The surface covered by the binder in this VOC domain-containing protein from bacteria is a stretch of strand rich in methionine and phenylalanine, flanked by loops that carry several acidic side chains. The minibinder, 63 residues long, meets it with two helices and an N-terminal loop. All structures here are computed, and every effect on binding is a prediction drawn from them, not a measurement.

Target sequence: MIGYVTLGTNDLPRAAEFYDAIAEHFGVGRMMDFDTFIAWGAMGGAPGIAATQPFDEQPATVGNGTMVALQVDSPEKVKAVYDTAIAKGGKDEGAPGPRGDDGFYAGYFRDLDGNKLNVFCMTAPPSEG

Starting binder: SMPDLRELSTDDLHELLDNLREMREESLRKARDRPKGRRGWRKLAADARDYMGDVEAELRRRS

Predicted starting complex, target first:
Amino acid sequence: MIGYVTLGTNDLPRAAEFYDAIAEHFGVGRMMDFDTFIAWGAMGGAPGIAATQPFDEQPATVGNGTMVALQVDSPEKVKAVYDTAIAKGGKDEGAPGPRGDDGFYAGYFRDLDGNKLNVFCMTAPPSEG
Amino acid sequence: SMPDLRELSTDDLHELLDNLREMREESLRKARDRPKGRRGWRKLAADARDYMGDVEAELRRRS
């Protein structure tokens, strides 16, 4: 249904360096690389992320309550993506860790334009108590 | 940079072409409906059309 999510940026080359590094953890690269619009992802099935300059000549802004969730398959990969985001200049919004007791494990950050993301996985819940 | 189209499957090329067509159509619609940002939407539509040409050329090479 959704082919990709588009995020606004005020500096597309800088945003592209950030998302290139994130995309490497997912084994994907730029599928579209245009002057004002770049998209990352694999063809056929996996949702992708895109970054674009706003065309109305106003600064890109962040929607209150909007977040993009990036799924990986282990806590080690959650940490790896989170650490990459921070190393590339992203802002910490919650270090990797369990959220509750149902196996949800996530780290939260903002990209260089303030767009909020997490990276998460589902782990096996603790054994019965 | 862009993926090497020669490395994509024929099915993937058709899917990429469909996605580019959809992007171009939406961009042209937005350019008609929105006075502000019209040049940006037209540029995105033109970029998509140029890339569609590359995808179509690779598909022709395989036929």
């Amino acid at each position: 249904m959704i082919g990709y999510v588009t995020l606004g940026t005020n500096d597309l080359p800088r945003a592209a360096e950030f998302y290139d590094a994130i995309a490497e953890h997912f084994g994907v690269g730029r599928m579209m690389d245009f002057d004002t619009f770049i998209a990352w992802g694999a063809m056929g099935g996996a949702p992708g992320i895109a970054a674009t300059q706003p065309f109305d000549e106003q600064p890109a802004t962040v929607g209150n309550g909007t977040m993009v969730a990036l799924q990986v398959d282990s806590p080690e990969k959650v940490k790896a993506v989170y650490d990459t985001a921070i190393a590339k200049g992203g802002k910490d919004e919650g270090a990797p860790g369990p959220r509750g007791d149902d196996g949800f494990y996530a780290g939260y950050f903002r990209d260089l334009d303030g767009n909020k993301l997490n990276v998460f996985c589902m782990t096996a819940p603790p054994s019965e108590g | 940079s862009m993926p090497d189209l020669r490395e994509l499957s024929t099915d993937d090329l058709h899917e990429l072409l469909d996605n580019l067509r959809e992007m171009r159509e939406e961009s042209l619609r937005k350019a008609r409906d929105r006075p502000k940002g019209r040049r940006g939407w037209r540029k995105l539509a033109a970029d998509a059309r140029d890339y569609m040409g590359d995808v179509e050329a690779e598909l022709r090479r395989r036929s």

Mutations always refer to the binder. Each variant is built on the running best, initially the starting design, and compared with it.

## Variant 1: positions 8, 39 and 43

The first variant combines p.Leu8Tyr, p.Arg39Tyr and p.Lys43Met. Loop residue Leu8 grazes target Met43, while on helix 2, Arg39 and Lys43 form salt bridges with target Glu57 and Asp35, respectively. Once these mutations are adopted, the binder is predicted to bind more loosely, so they are dropped. The model cannot place the variant reliably. Removing positive charges opposite acidic loops is a plausible cause, although the mutations cannot be separated.

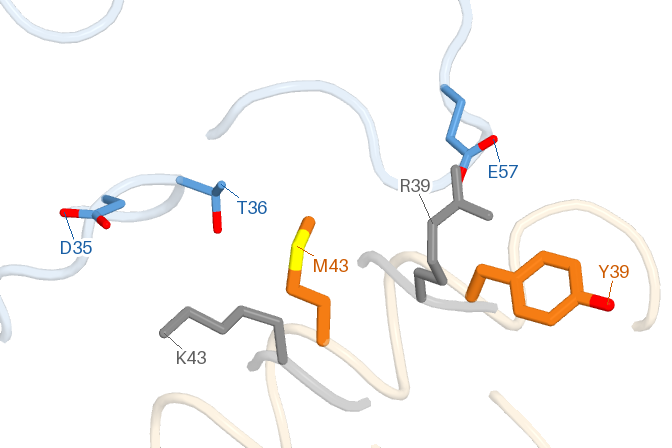
Mutations p.Lys43Met and p.Arg39Tyr beside target Asp35, Thr36 and Glu57, with old side chains gray, new ones orange and target residues blue. Each close-up shows one of several predicted models, with close polar atoms joined by dashes; the text counts only contacts that most of the models share.

## Variant 2: positions 12 and 36

Mutation p.Asp12Asn alters a helix 1 residue lying against target Met43, and p.Lys36Ile a helix 2 residue against target Asp56. Predicted binding is essentially unchanged, and the running best stays. Both replacements keep the same partners, suggesting that neither contact depends much on charge.

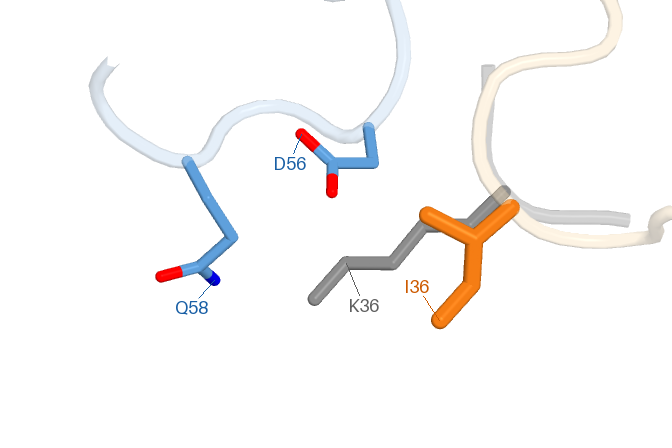
Mutation p.Lys36Ile with target Asp56 and Gln58.

## Variant 3: position 40

Gly40, on helix 2, only brushes target Phe55. Following p.Gly40Phe, the target is expected to be bound about as well as by the running best, which is retained. The ring reaches target Thr36 and Phe55, but binder Leu44 loses Phe55 and binder Met2 loses target Met32. Gains and losses may cancel.

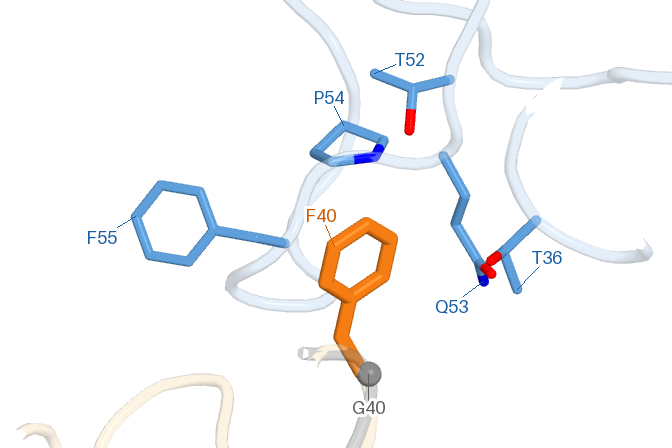
Mutation p.Gly40Phe with target Thr36 and Thr52 through Phe55.

## Variant 4: positions 12 and 39

Here p.Asp12Met changes a neighbor of target Met43, and p.Arg39Gln removes the charge paired with target Glu57. In predicted binding, the variant is probably indistinguishable from the running best, and it is not kept. Its placement is uncertain, so this is only weak evidence that the salt bridge is dispensable.

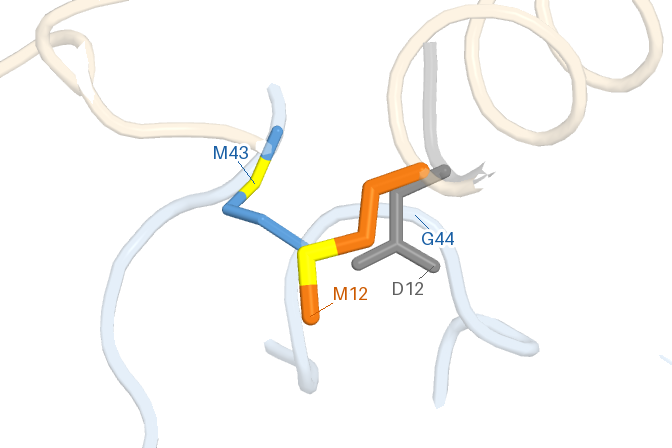
Mutation p.Asp12Met with target Met43 and Gly44.

## Variant 5: positions 16 and 44

Mutation p.Leu16Ile reshapes a helix 1 contact with target Met43, while p.Leu44Lys replaces a helix 2 leucine nestled among target Phe34, Phe37 and Phe55. With both adopted, the modeled binder holds the target more loosely, and they are discarded. No dependable binding arrangement emerges. Burying a charge among aromatic rings is the likelier problem, though Ile16 may contribute.

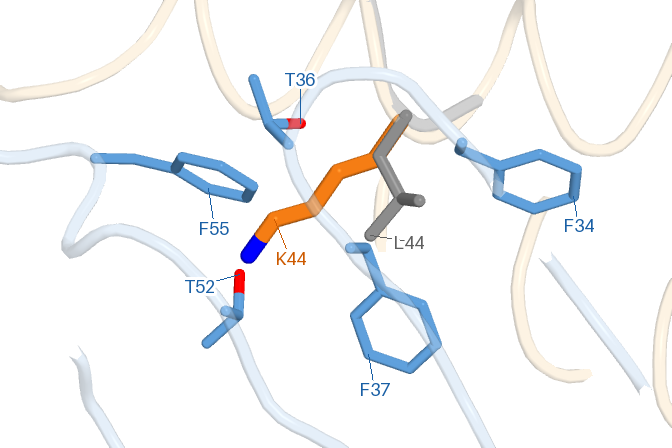
Mutation p.Leu44Lys, laid onto the earlier design's pose, with target Phe34, Phe37 and Phe55.

## Variant 6: positions 40 and 48

Mutations p.Gly40Leu and p.Ala48Val enlarge small helix 2 residues that lightly touch target Phe55 and Phe34, respectively. Computed binding is improved, and this variant becomes the running best. Leu40 lies against target Gln53, Phe55 and Glu57, and Val48 settles onto Phe34. Together they appear to fill spare room, outweighing a lost hydrogen bond from binder Glu15 to the backbone of target Gly44.

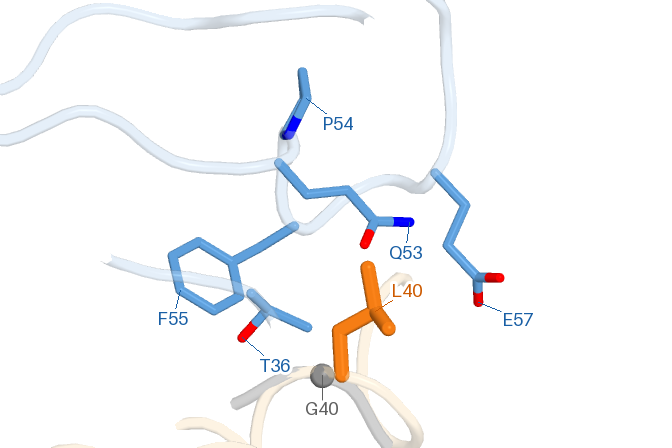
Mutation p.Gly40Leu with target Gln53, Phe55 and Glu57.

## Variant 7: positions 1 and 41

Terminal Ser1 skims target Arg30, and Trp41 on helix 2 rests against target Phe55. Following p.Ser1Tyr and p.Trp41Ile, the target is predicted to be bound less well, and the running best stands. The variant's position is unresolved. Isoleucine may be a poor substitute for the broad tryptophan ring, but Tyr1 could also be responsible.

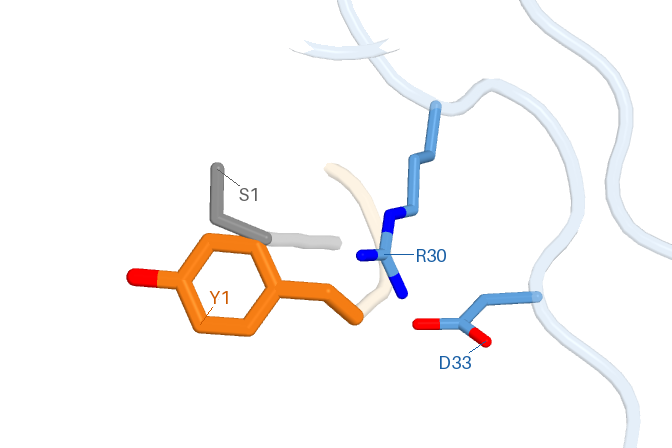
Mutation p.Ser1Tyr, laid onto the earlier design's pose, with target Arg30 and Asp33.

## Variant 8: positions 2, 23 and 40

This variant carries p.Met2Gly, p.Met23Gln and p.Leu40Ser. Loop residue Met2 contacts target Met32 and Asp33, Met23 on helix 1 contacts target Met32 and Phe37, and Leu40 covers target Gln53, Phe55 and Glu57. The prediction is probably far looser binding, so the variant is rejected. The model finds no trustworthy placement, perhaps because nonpolar surface is stripped from several parts of the interface at once.

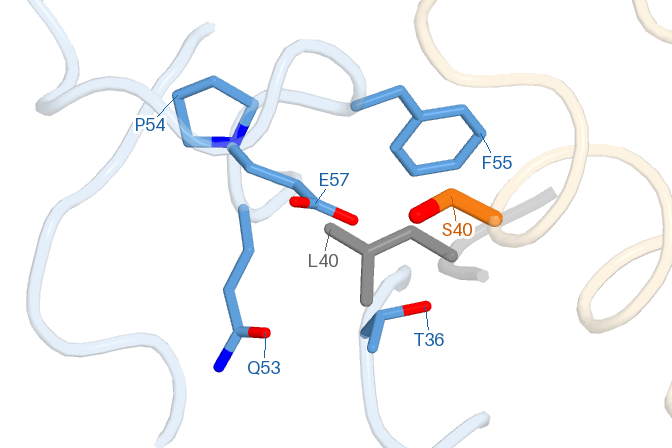
Mutation p.Leu40Ser with target Gln53, Phe55 and Glu57.

## Variant 9: positions 8, 19 and 36

The mutations are p.Leu8Val, p.Asn19Leu and p.Lys36Ala. Leu8 now has no stable target contact, Asn19 on helix 1 grazes target Met43, and Lys36 leans on target Asp56. Once they are adopted, the binder is expected to bind more tightly, and all are carried forward. Val8 and binder Pro3 now meet target Met43, and Leu19 meets target Met32, while Ala36 only skims the Asp56 loop. Better nonpolar coverage of the methionines may explain the shared gain.

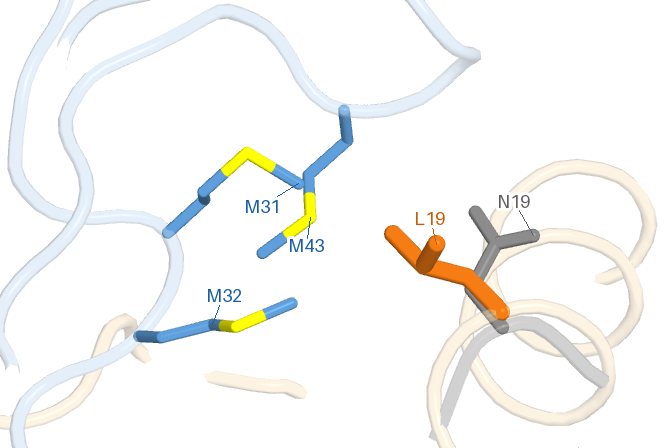
Mutation p.Asn19Leu with target Met31, Met32 and Met43.

## Variant 10: position 16

Mutation p.Leu16Thr puts a smaller, hydroxyl-bearing residue where leucine touches target Met43. Predicted binding is improved, giving a new running best. Thr16 keeps that contact and adds a hydrogen bond to the backbone of target Gly44, while binder Leu19 gains target Met31. Threonine seems to suit a loop that offers both a nonpolar side chain and accessible backbone.

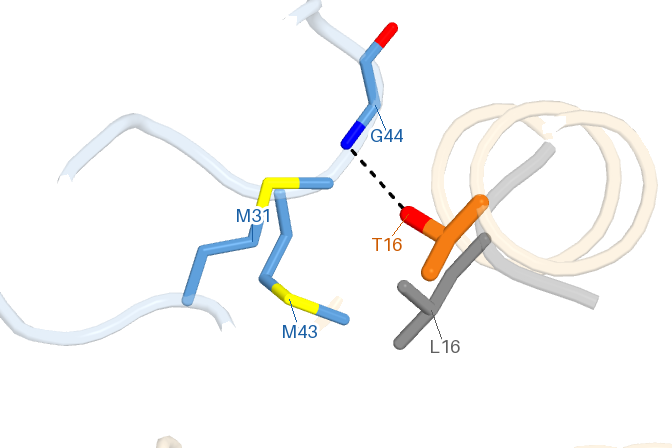
Mutation p.Leu16Thr with target Met31, Met43 and Gly44.

## Variant 11: positions 39 and 48

Arg39 pairs with target Glu57, and Val48 sits against target Phe34. Following p.Arg39Gln and p.Val48Asn, the target is predicted to be bound far less well, and neither is kept. The complex cannot be modeled with confidence. Because Gln39 appeared tolerable in variant 4, suspicion falls on the polar Asn48 facing an aromatic ring, although that earlier result was itself uncertain.

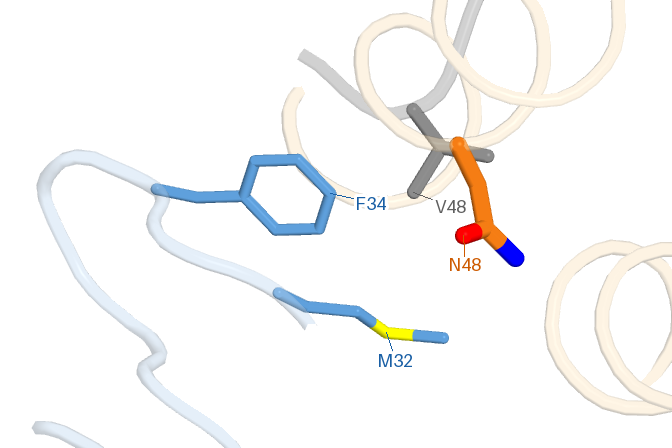
Mutation p.Val48Asn with target Met32 and Phe34.

## Variant 12: position 16

Mutation p.Thr16Phe replaces the residue that touches target Met43 and hydrogen-bonds to target Gly44. The variant is probably looser than the running best in computed binding, so Thr16 stays. The ring reaches target Met31, Met32 and Met43, but the hydrogen bond disappears, and binder Glu15 and Leu19 lose contacts. Extra bulk apparently does not repay the loss of the polar anchor.

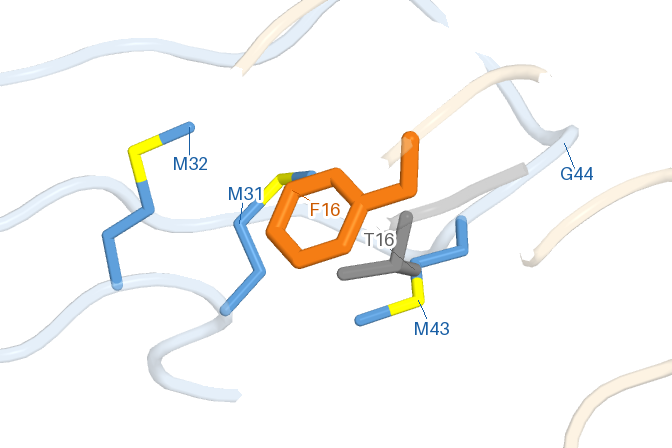
Mutation p.Thr16Phe with target Met31, Met32, Met43 and Gly44.

## Variant 13: positions 19, 39 and 40

This variant joins p.Leu19Ala, p.Arg39Tyr and p.Leu40His. Leu19 touches target Met31, Met32 and Pro47, Arg39 pairs with target Glu57, and Leu40 lies along the Phe55 loop. With these adopted, the binder is predicted to bind far more loosely, and the set is dropped. Ala19 and Tyr39 make no lasting target contact, and His40 trades target Glu57 for Thr36. The losses probably accumulate.

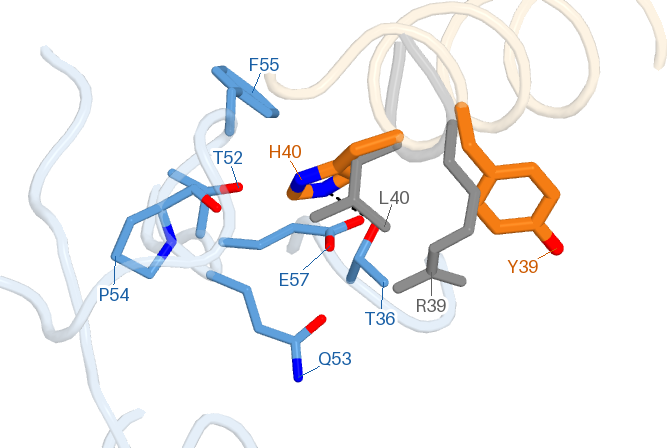
Mutations p.Leu40His and p.Arg39Tyr with target Thr36, Gln53, Phe55 and Glu57.

## Variant 14: positions 34 and 48

Mutation p.Arg34Glu changes a loop residue with no steady target partner, and p.Val48Phe enlarges a contact with target Phe34. Modeled binding is improved, and both enter the running best. Phe48 spans target Met32 and Phe34, and binder Met23 gains target Tyr4, although binder Leu19 loses its contacts. Since Glu34 remains off the interface, the new ring is the likelier contributor, but it is not tested alone.

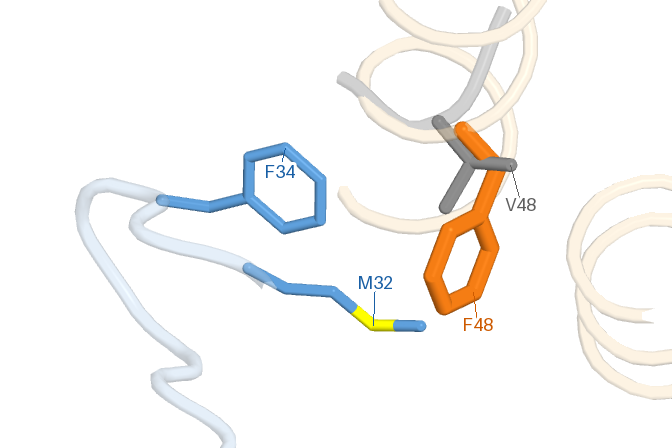
Mutation p.Val48Phe with target Met32 and Phe34.

## Variant 15: position 40

Leu40 still covers target Gln53, Phe55 and Glu57. Following p.Leu40Met, the target is expected to be bound less well, so leucine is retained. Methionine keeps Phe55 and Glu57 but exchanges Gln53 for target Thr36. Its flexible, unbranched chain may fit this loop less snugly.

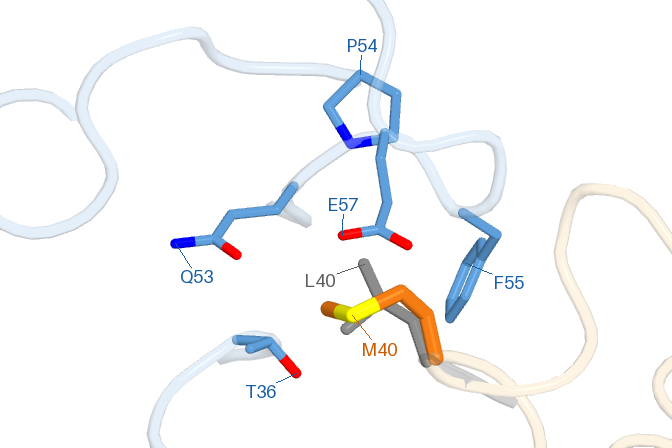
Mutation p.Leu40Met with target Thr36, Gln53, Phe55 and Glu57.

## Variant 16: position 40

Mutation p.Leu40Tyr places an aromatic ring at the same site on the target's Phe55 loop. Predicted binding is probably looser, and the running best stays. Tyr40 touches Phe55 and hydrogen-bonds to target Thr52, but gives up Gln53 and Glu57. Binder Leu44 also loses Phe55, as it did with Phe40, suggesting that a large ring here displaces its neighbor.

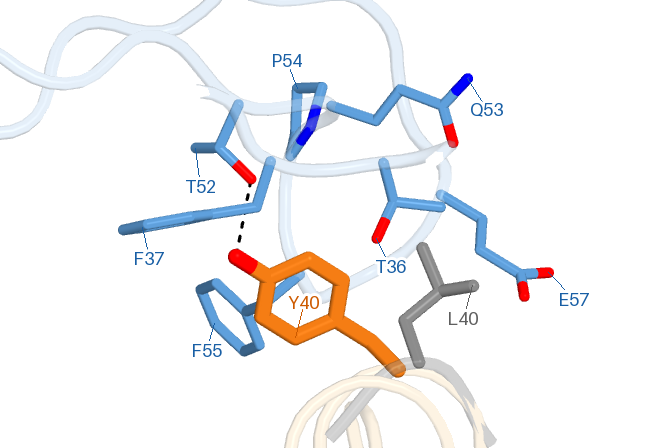
Mutation p.Leu40Tyr with target Thr52, Gln53, Phe55 and Glu57.

## Variant 17: positions 36 and 43

The mutations are p.Ala36Val and p.Lys43Arg. Ala36 brushes target Phe55 and Asp56, while Lys43 bridges to target Asp35 and touches target Thr36. Once both are adopted, computed binding is far looser, and they are rejected. Val36 meets Asp56, and Arg43 keeps the salt bridge but loses Thr36, while binder Leu40 loses target Gln53. These modest shifts do not readily explain so large a drop.

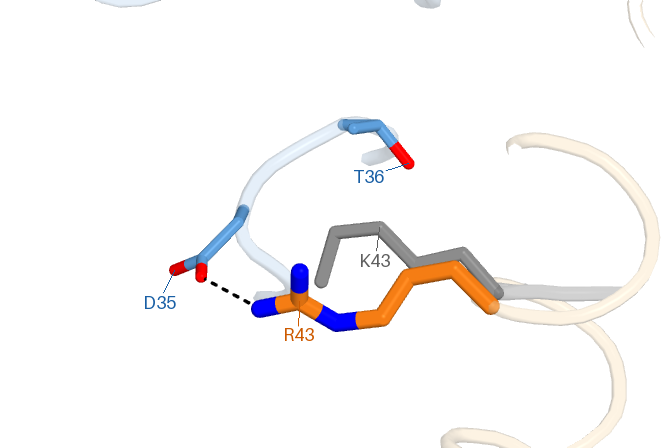
Mutation p.Lys43Arg with target Asp35 and Thr36.

## Variant 18: positions 5 and 43

Mutation p.Leu5Tyr alters a loop residue grazing target Met43, and p.Lys43Glu reverses the charge paired with target Asp35. Predicted binding is greatly impaired, so neither is kept. Glu43 sits close to Asp35, where repulsion probably replaces attraction. Tyr5 may add to the cost, since it takes up target Met43 while binder Pro3 loses it and binder Met2 loses target Met32.

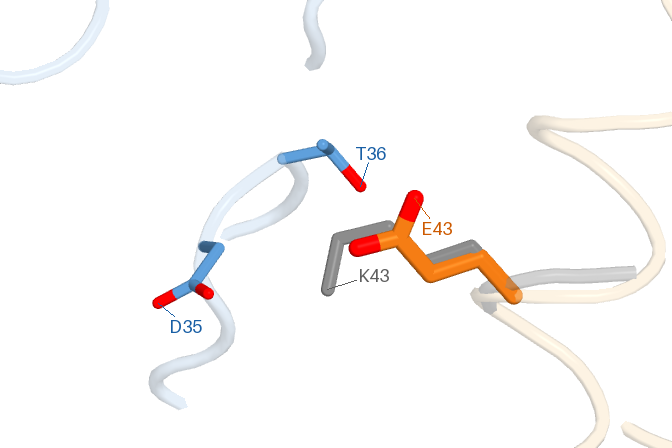
Mutation p.Lys43Glu with target Asp35 and Thr36.

## Variant 19: positions 36 and 51

Ala36 lies just beside target Phe55 and Asp56, and Tyr51 on helix 2 touches target Phe34 and hydrogen-bonds to the backbone of target Met31. Following p.Ala36Asp and p.Tyr51Val, the target is predicted to be bound far less well, and both are discarded. Val51 retains Phe34 but cannot form that bond, and binder Met2 and Pro3 lose strand contacts. The lost anchor may matter, as may placing Asp36 beside an acidic loop.

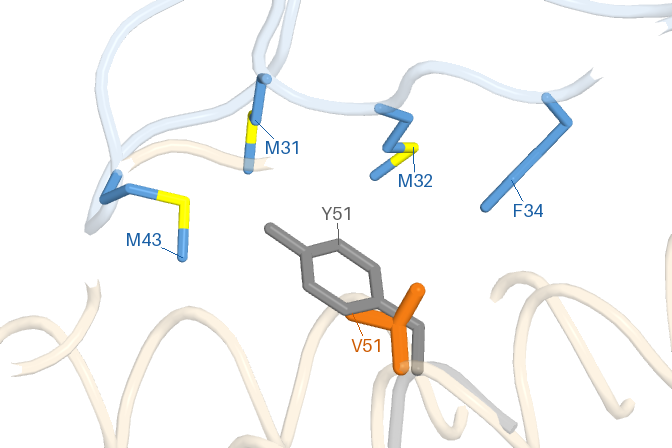
Mutation p.Tyr51Val with target Met31, Met32, Phe34 and Met43.

## What the target asks of a binder

The best design overall is variant 14, which has a confidently modeled interface and is predicted to bind far better than the start. It carries p.Leu8Val, p.Leu16Thr, p.Asn19Leu, p.Arg34Glu, p.Lys36Ala, p.Gly40Leu and p.Ala48Phe.

Final binder: SMPDLREVSTDDLHETLDLLREMREESLRKARDEPAGRRLWRKLAADFRDYMGDVEAELRRRS

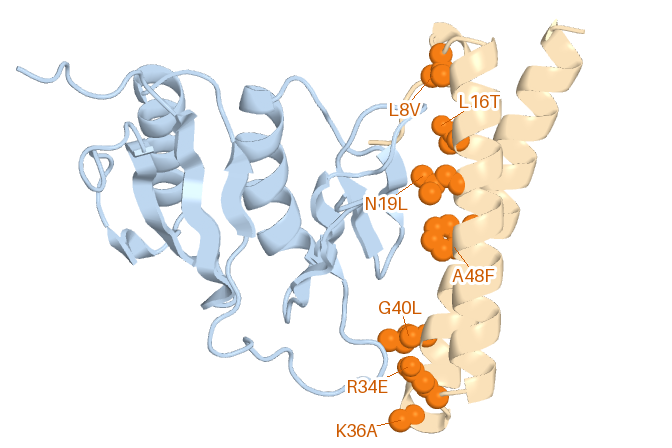
The final complex, with the target pale blue, the binder pale orange and side chains that differ from the start as orange spheres.

The predictions favor nonpolar coverage of the target's Met32, Phe34, Phe37 and Phe55, supplied by binder Met2, Leu20, Met23, Leu40, Trp41, Leu44 and Phe48. Shape matters: binder position 48 accommodates an aromatic ring, whereas position 40 does better with leucine than with methionine or tyrosine. Binder Pro3 and Val8 add nonpolar contact with target Met43.

Around this core, the models favor hydroxyl-bearing residues within reach of the target's backbone, with binder Thr16 at Gly44 and binder Tyr51 at Met31. They also favor keeping binder Lys43 opposite target Asp35 and, less certainly, binder Arg39 opposite target Glu57.

The predictions argue against bulk at binder position 16, polar or charged side chains at 44 and 48, and acidic residues facing the target's acidic loops. Only the preferences at positions 16 and 40 come from single mutations; the others are inferred from combined changes and modeled contacts.